# A nanobody against TonB, mutation by mutation

Let us begin with a proline. It sat in a loop between a helix and a strand of our target, the energy transducer TonB from a Deltaproteobacteria bacterium, and nanobody side chains gathered around its ring.

Target sequence: MARKLGLEGKVVVSFLLTKQGEVKEIRIEESSSHKLLDENAVDTIKKCSSLFPVPPTDVKVRLPISYRLERAFKE

Starting nanobody: EVQLVESGGGQVETGGSLRLSCQASGSTSSILSMAWFRQRPGKEREFVATIIIVLNLPTYGSSVKGRFTISRDNAKSTVYLQMNSLKPEDTAVYYCYAKTRSGVSWGQGTQVTVSS

This is the structural model for those sequences.
């Protein structure tokens, strides 16, 4: 999504990873200054919720996401 | 099924560094995420860090932010935990964990001891 618009930035998101394997309390800790990148970061966490480990106790976690334009390697 | 083998533990002084490795074998294409947990003396096993394999997306527990880095070697089905600025409170058995499509696997653990 963000790569289609040529946007770059870094978002740091936090969330609660519960002992039931749920992702809750998603918050932007450091904004990219681009609403689309911030929204994509939150959406990514929601879509990946089942991939995170199931901790023995609820834990607050921190996730840095970098959005960068990839160079095409035509060589 | 997936088997996990940790290595790289040992004794180090406060302020030092260690790099843990976890090598996965077996049905490694089924792995969704790999993680490190630790069990400090007299405590329950606690989350340290995870990486979602398909996205190469690292996530950290708040107590280790900035000191530990999880990374992976795609070619070897191996994840690493770089531990810097170690404190006596980091003394624990560190366990590798893999979440797969069919369940979870744990390694046998590697001891890390941080002396004052």
């Amino acid at each position: 999504m963000a790569r289609k618009l040529g946007l770059e930035g870094k978002v740091v998101v936090s969330f609660l990873l519960t002992k039931q394997g749920e992702v809750k309390e998603i918050r932007i800790e450091e904004s990219s200054s681009h609403k689309l990148l911030d929204e994509n970061a939150v959406d990514t966490i929601k879509k990946c919720s089942s991939l995170f480990p199931v901790p023995p106790t609820d834990v607050k976690v921190r996730l840095p996401i970098s959005y960068r334009l990839e160079r095409a390697f035509k060589e | 099924e997936v088997q996990l083998v940790e290595s790289g533990g040992g004794q180090v002084e406060t302020g030092g560094s260690l790099r843990l490795s976890c090598q996965a074998s077996g049905s490694t294409s089924s792995i969704l995420s790999m993680a490190w947990f630790r069990q400090r003396p007299g405590k329950e096993r606690e989350f340290v860090a995870t990486i979602i394999i398909v996205l190469n997306l690292p996530t950290y527990g708040s107590s280790v932010k900035g000191r530990f880095t999880i990374s992976r070697d795609n070619a070897k089905s191996t994840v690493y935990l770089q531990m810097n600025s170690l404190k006596p409170e980091d003394t624990a058995v560190y366990y590798c964990y893999a979440k797969t499509r069919s369940g979870v696997s744990w390694g046998q653990g590697t001891q890390v001891t941080v002396s004052s």

Every structure and binding effect here came from computation, not measurement. Numbering ran sequentially along each chain, without an antibody scheme.

That proline was target P53. The nanobody's CDR1 and CDR3 met the helix end just before it, while CDR2 and the framework reached the strand beyond. All mutations were in the nanobody, and each mutant was compared with the reference, the best design up to that point.

## I53F/P58K/S102G

Of these residues, only P58 in CDR2 reached the target, brushing R62, L63 and P64. I53 in CDR2 and S102 in CDR3 had no lasting contacts. The mutant ranked worse and could not be placed reliably. Losing proline's rigidity may have loosened the loop, though any of the mutations could have been responsible.

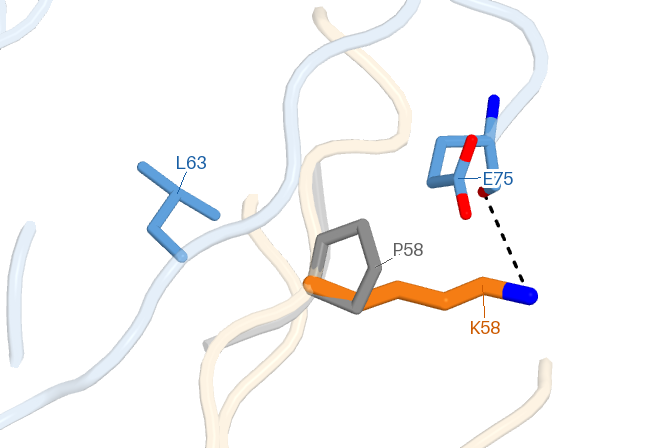
P58K near target L63 and E75, with the old side chain gray, the new one orange and target residues blue. The close-ups each come from a single predicted structure, whose polar contacts are dashed; the discussion ignores those that don't recur across predictions.

## T59A/R101S

T59 in CDR2 rested against target V61, while R101 in CDR3 had no regular partner. This pair was predicted to improve binding greatly and became the reference. A59 now met target L63, and S101 remained free. A smaller side chain may have let CDR2 settle against the strand, although removing the arginine's charge could also have mattered.

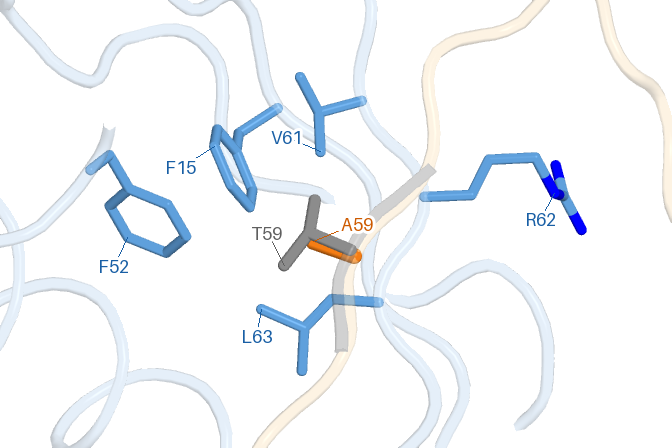
T59A among target F15, F52, V61, R62 and L63.

## L32Y/V54A

In CDR1, L32 lay against target L51. The nanobody's V54, in CDR2, held no persistent contact. The mutant ranked better, so both mutations were carried forward. Y32 kept the same partner and A54 gained none. Perhaps the broad ring covered the leucine more fully, but its contribution was not isolated.

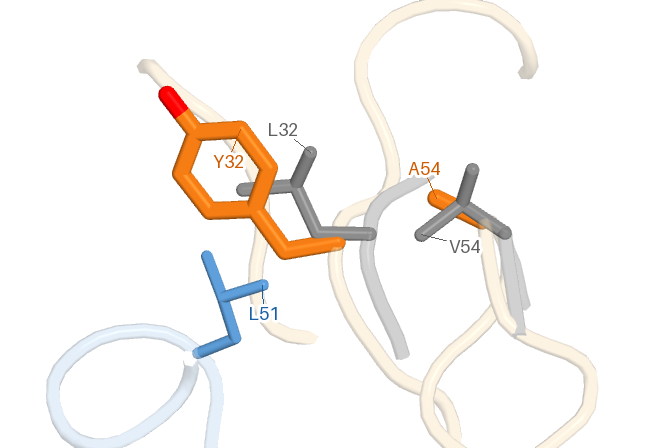
L32Y and V54A, shown with target L51.

## S33D/L55I

S33 in CDR1 hydrogen-bonded to the backbone of target L51, and L55 in CDR2 leaned on target C48. These mutations were expected to hurt badly and were dropped. D33 lost the bond and only grazed target L51 and P53, while I55 just reached target T44 and C48. Aspartate cannot normally donate a hydrogen bond as serine does, a plausible part of the cost.

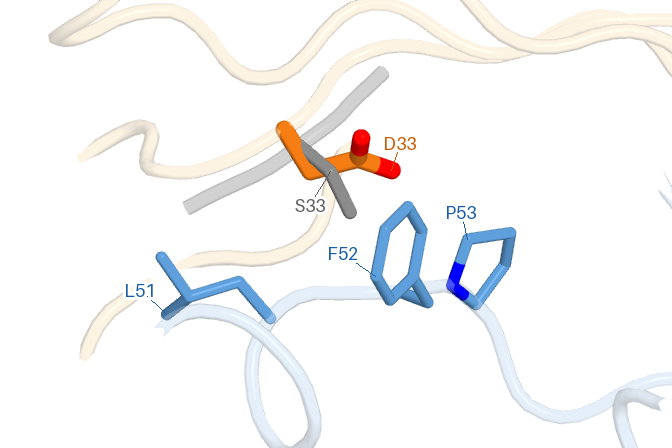
S33D beside target L51, F52 and P53.

## L55R/L57R/K99P

The two CDR2 leucines covered nonpolar surface, L55 at target C48 and L57 at target L63 and I65. K99 in CDR3 hydrogen-bonded to the backbone of target S50 and F52. By the model, this mutant was far less likely to bind, and no dependable complex emerged. The arginines presumably suited that greasy surface poorly, and proline had no amine to offer the backbone.

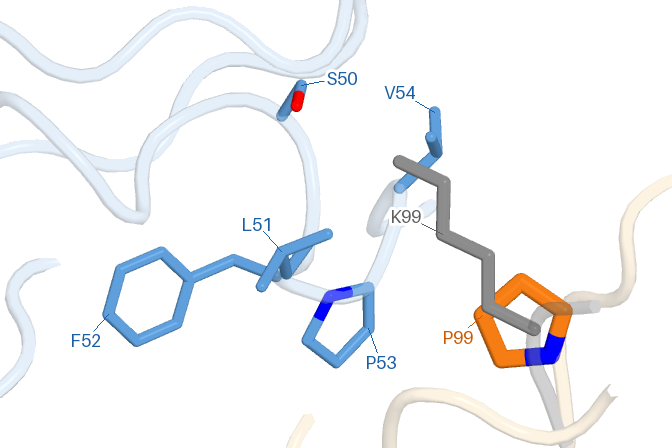
K99P overlaid on the reference pose, with target S50 through V54.

## Y32L/P58T

Here Y32, lying against target L51, reverted to leucine, and P58, at the edge of target L63 and P64, became threonine. The combination was computed to be unfavorable. Both new residues kept those neighbours, but nanobody L57 lost its contact with target L63. That suggested the proline helped position the residue before it.

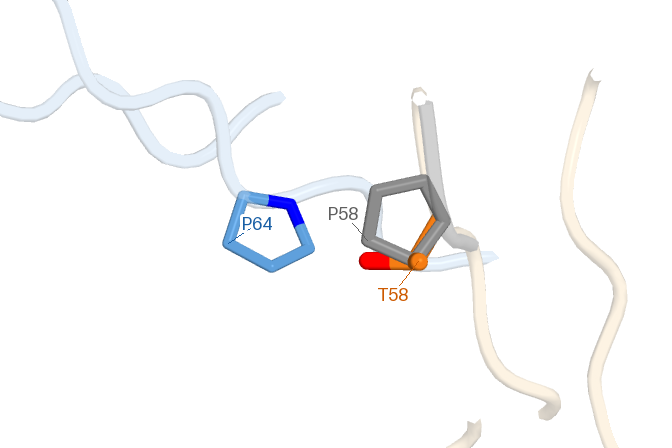
P58T next to target P64.

## S33D/A59R/Y97F

S33 bonded to the backbone of target L51, and A59 touched target L63. Y97 in CDR3 lay against target P53 and bonded to the backbone of target V54. The mutant ranked far worse, with no trustworthy placement. It removed hydroxyls and put a long, charged side chain beside a nonpolar strand, so several explanations were possible.

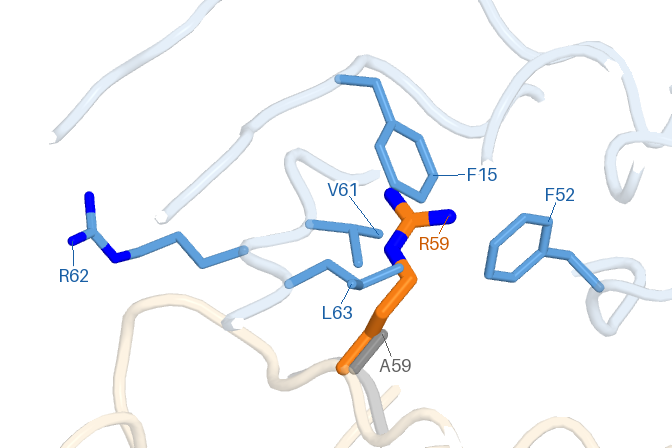
A59R overlaid on the reference pose, among target F15, F52, V61, R62 and L63.

## Y32F/P58F

Phenylalanine replaced both Y32, against target L51, and P58, which skimmed target L63 and P64. Binding was predicted to be impaired. The new rings kept those partners. Elsewhere, nanobody L55 gained target L51 and K99 gained target V54, while A35 and F37 left target P53. These mixed changes did not clearly explain the result.

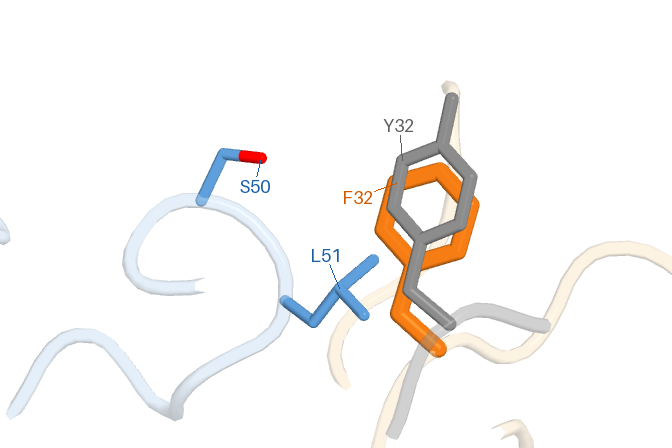
Y32F beside target S50 and L51.

## S33L/A59W

This mutant enlarged S33, bonded to the backbone of target L51, and A59, nestled against target L63. It was computed to be strongly unfavorable, and its position on TonB was uncertain. Leucine could not replace the hydroxyl, and tryptophan probably needed more room than the strand allowed.

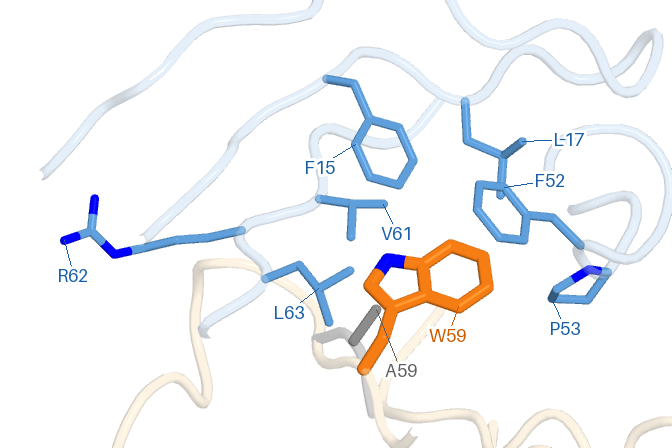
A59W with target F15, L17, F52, P53, V61, R62 and L63.

## I52V/Y97F

I52 in CDR2 contacted target L51 and F52, while Y97 met target P53 and the backbone of V54. Each lost a single heavy atom, and the mutant ranked far worse. The nonpolar contacts survived, but F97 could not form the hydrogen bond. That missing bond was the likeliest cause, though valine may also have filled its space less well.

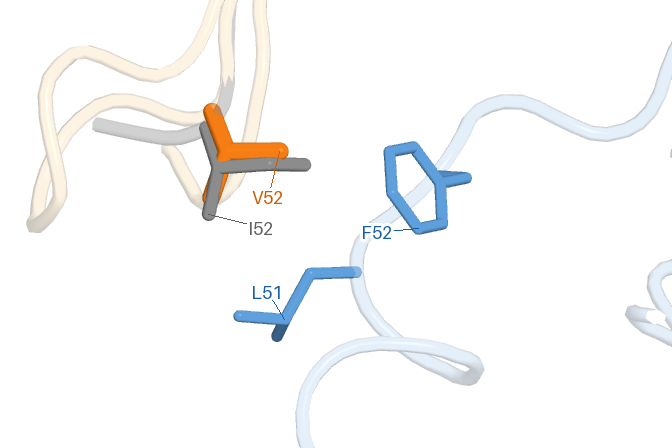
I52V against target L51 and F52.

## L55I/P58T

L55 rested on target C48, and P58 lightly touched target L63 and P64. Together, their replacements were expected to hurt considerably. T58 kept the same faint contacts, whereas I55 only skirted target T44 and C48. Both mutants containing I55 had fared very poorly, hinting that branching next to the backbone fitted this spot badly.

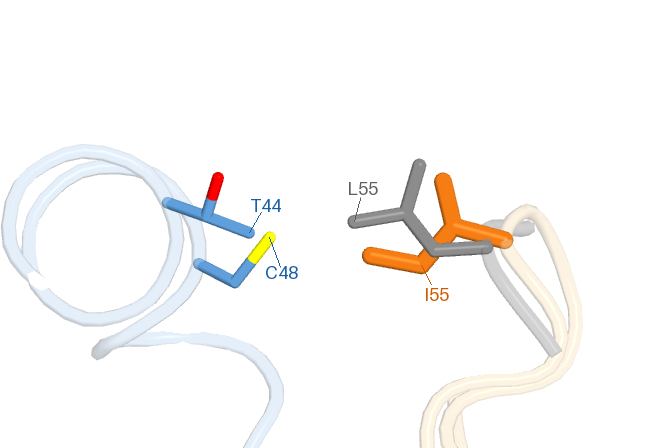
L55I near target T44 and C48.

## N56G/A59G/V104T

A59 lay against target L63; N56 in CDR2 and V104 in CDR3 had no consistent contacts. The model made this mutant more likely to bind, and it became the reference. G59 only brushed target V61, R62 and L63, while G56 and T104 stayed free. Nanobody K99 gained target V54, but A35 and F37 left target P53, and S62 lost its backbone bond to target K60. The contacts did not explain the gain; perhaps the glycines eased CDR2 into place.

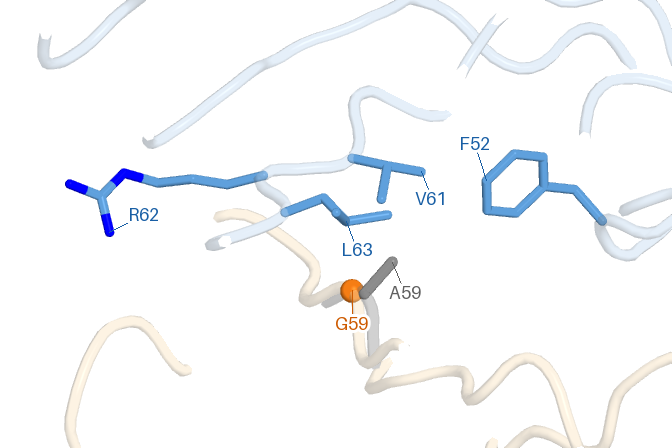
A59G beside target F52, V61, R62 and L63.

## S33V/K99F

S33 bonded to the backbone of target L51. K99 did likewise at target S50 and F52, and also touched target V54. The mutant was predicted to impair binding severely and yielded no credible pose. Helix ends often expose backbone carbonyls, and neither new side chain could donate to them, which probably contributed.

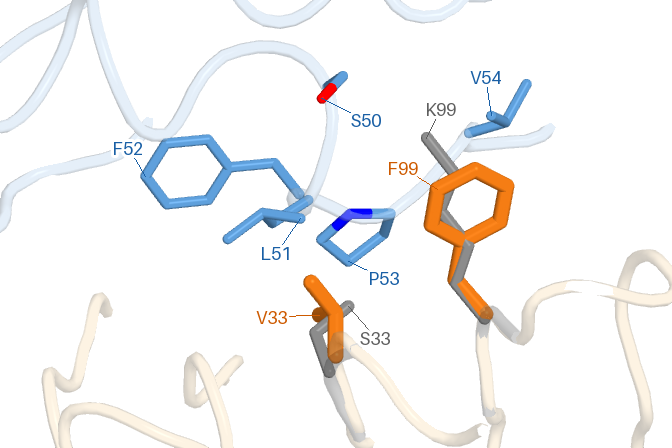
K99F and S33V overlaid on the reference pose, with target S50 through V54.

## L57F/P58F/G59L

In this stretch of CDR2, L57 covered target L63 and I65, while P58 and G59 lightly skirted target V61 through P64. The mutant ranked far worse. Yet F57 added target T44, L59 met target F15, V61 and L63, and nanobody L55 gained target C48 and L51. F58 remained marginal, and nanobody Y60 lost target P64. The extra bulk may have displaced the neighbouring backbone.

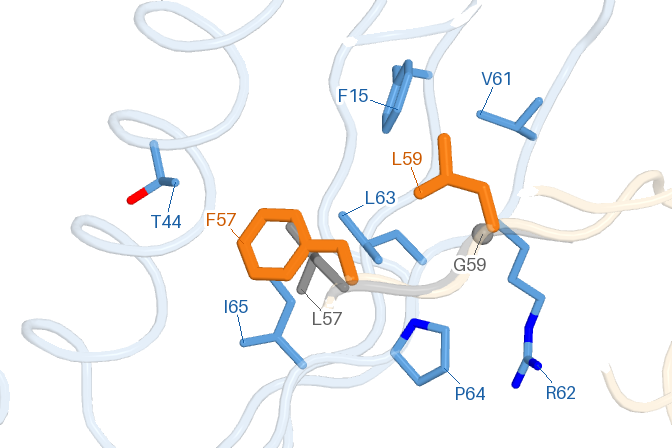
L57F and G59L with target F15, T44 and V61 through I65.

## Y32L/G59T

Y32, against target L51, and G59, just touching target V61 through L63, both returned to their starting identities. This was computed to be highly unfavorable. L32 kept its partner, T59 met target F15 and V61, and nanobody I52 gained target C48, but K99 lost target V54. Since Y32L had cost less in an earlier mutant, suspicion fell on the threonine's bulk.

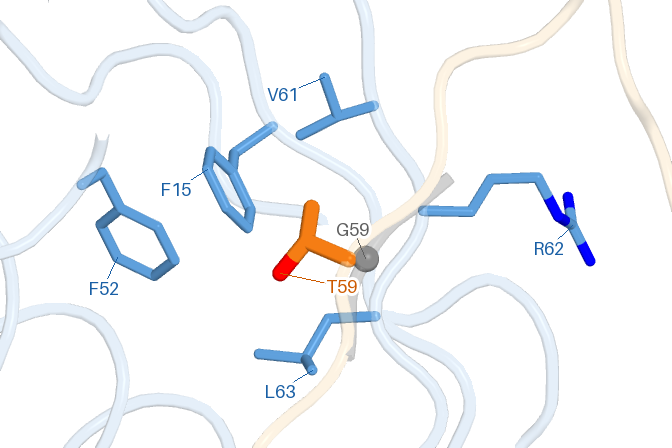
G59T among target F15, F52, V61, R62 and L63.

## T50N/L57W/G59V

Within CDR2, T50 touched target P53, L57 covered target L63 and I65, and G59 grazed the strand. This mutant was much less likely to bind, by the model. N50 kept its partner, W57 added target T44, and V59 met target F52, V61 and L63. Nanobody F37 and F47 gained target P53, but I52 lost target L51 and K99 lost target V54. Filling space along the strand may have disturbed the fit around the helix end.

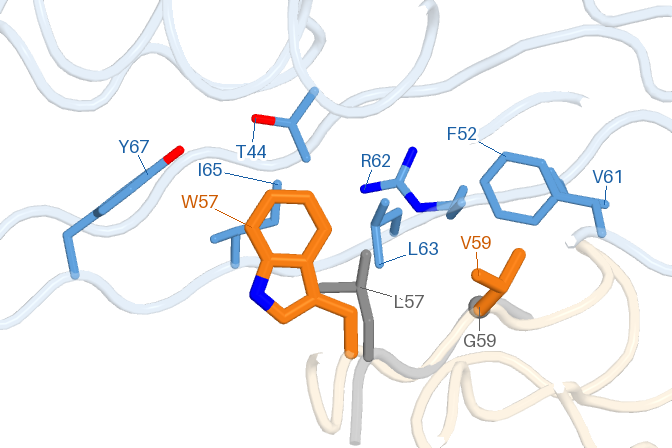
L57W and G59V with target T44, F52, V61, R62, L63, I65 and Y67.

## The resulting design

The best design was the N56G/A59G/V104T mutant, which carried L32Y/V54A/N56G/T59G/R101S/V104T relative to the start. It ranked far better than the starting nanobody, and its interface was predicted with confidence.

Final nanobody: EVQLVESGGGQVETGGSLRLSCQASGSTSSIYSMAWFRQRPGKEREFVATIIIALGLPGYGSSVKGRFTISRDNAKSTVYLQMNSLKPEDTAVYYCYAKTSSGTSWGQGTQVTVSS

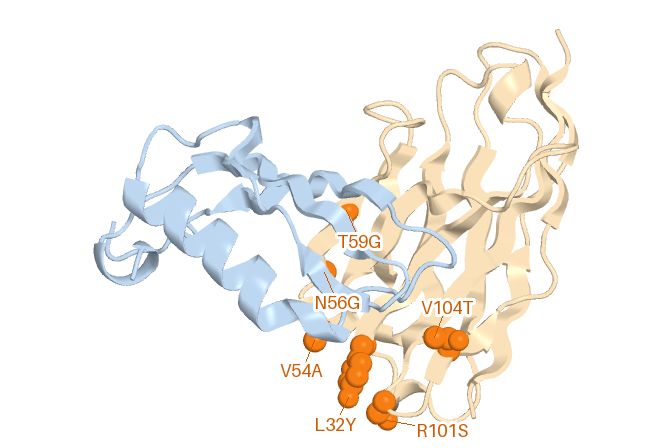
The whole final complex, with TonB pale blue, the nanobody pale orange and side chains that differ from the start as orange spheres.

## What TonB wanted from a binder

Mutations always came in groups, so lessons about single positions remained inferences. The predictions favored hydrogen-bond donors facing the target's backbone: nanobody S33 for target L51, K99 for target S50 and F52, and Y97 for target V54. Every mutant replacing one of them ranked far worse.

Around these, the predictions favored well-fitted, largely nonpolar surfaces. Nanobody Y32 and I52 covered target L51, T50 and Y97 met target P53, and L57 covered target L63 and I65. In the framework, F37 lay against target P55 and P56, F47 met target V59 and V61, and Y60 paired its backbone with target R62.

At nanobody position 59, the predictions favored glycine or alanine. They also favored keeping L55 and P58, although neither made a firm contact in the final model. The changes they argued against were removing the donors and adding charge or bulk at positions 57 through 59, even when a larger side chain touched more of TonB.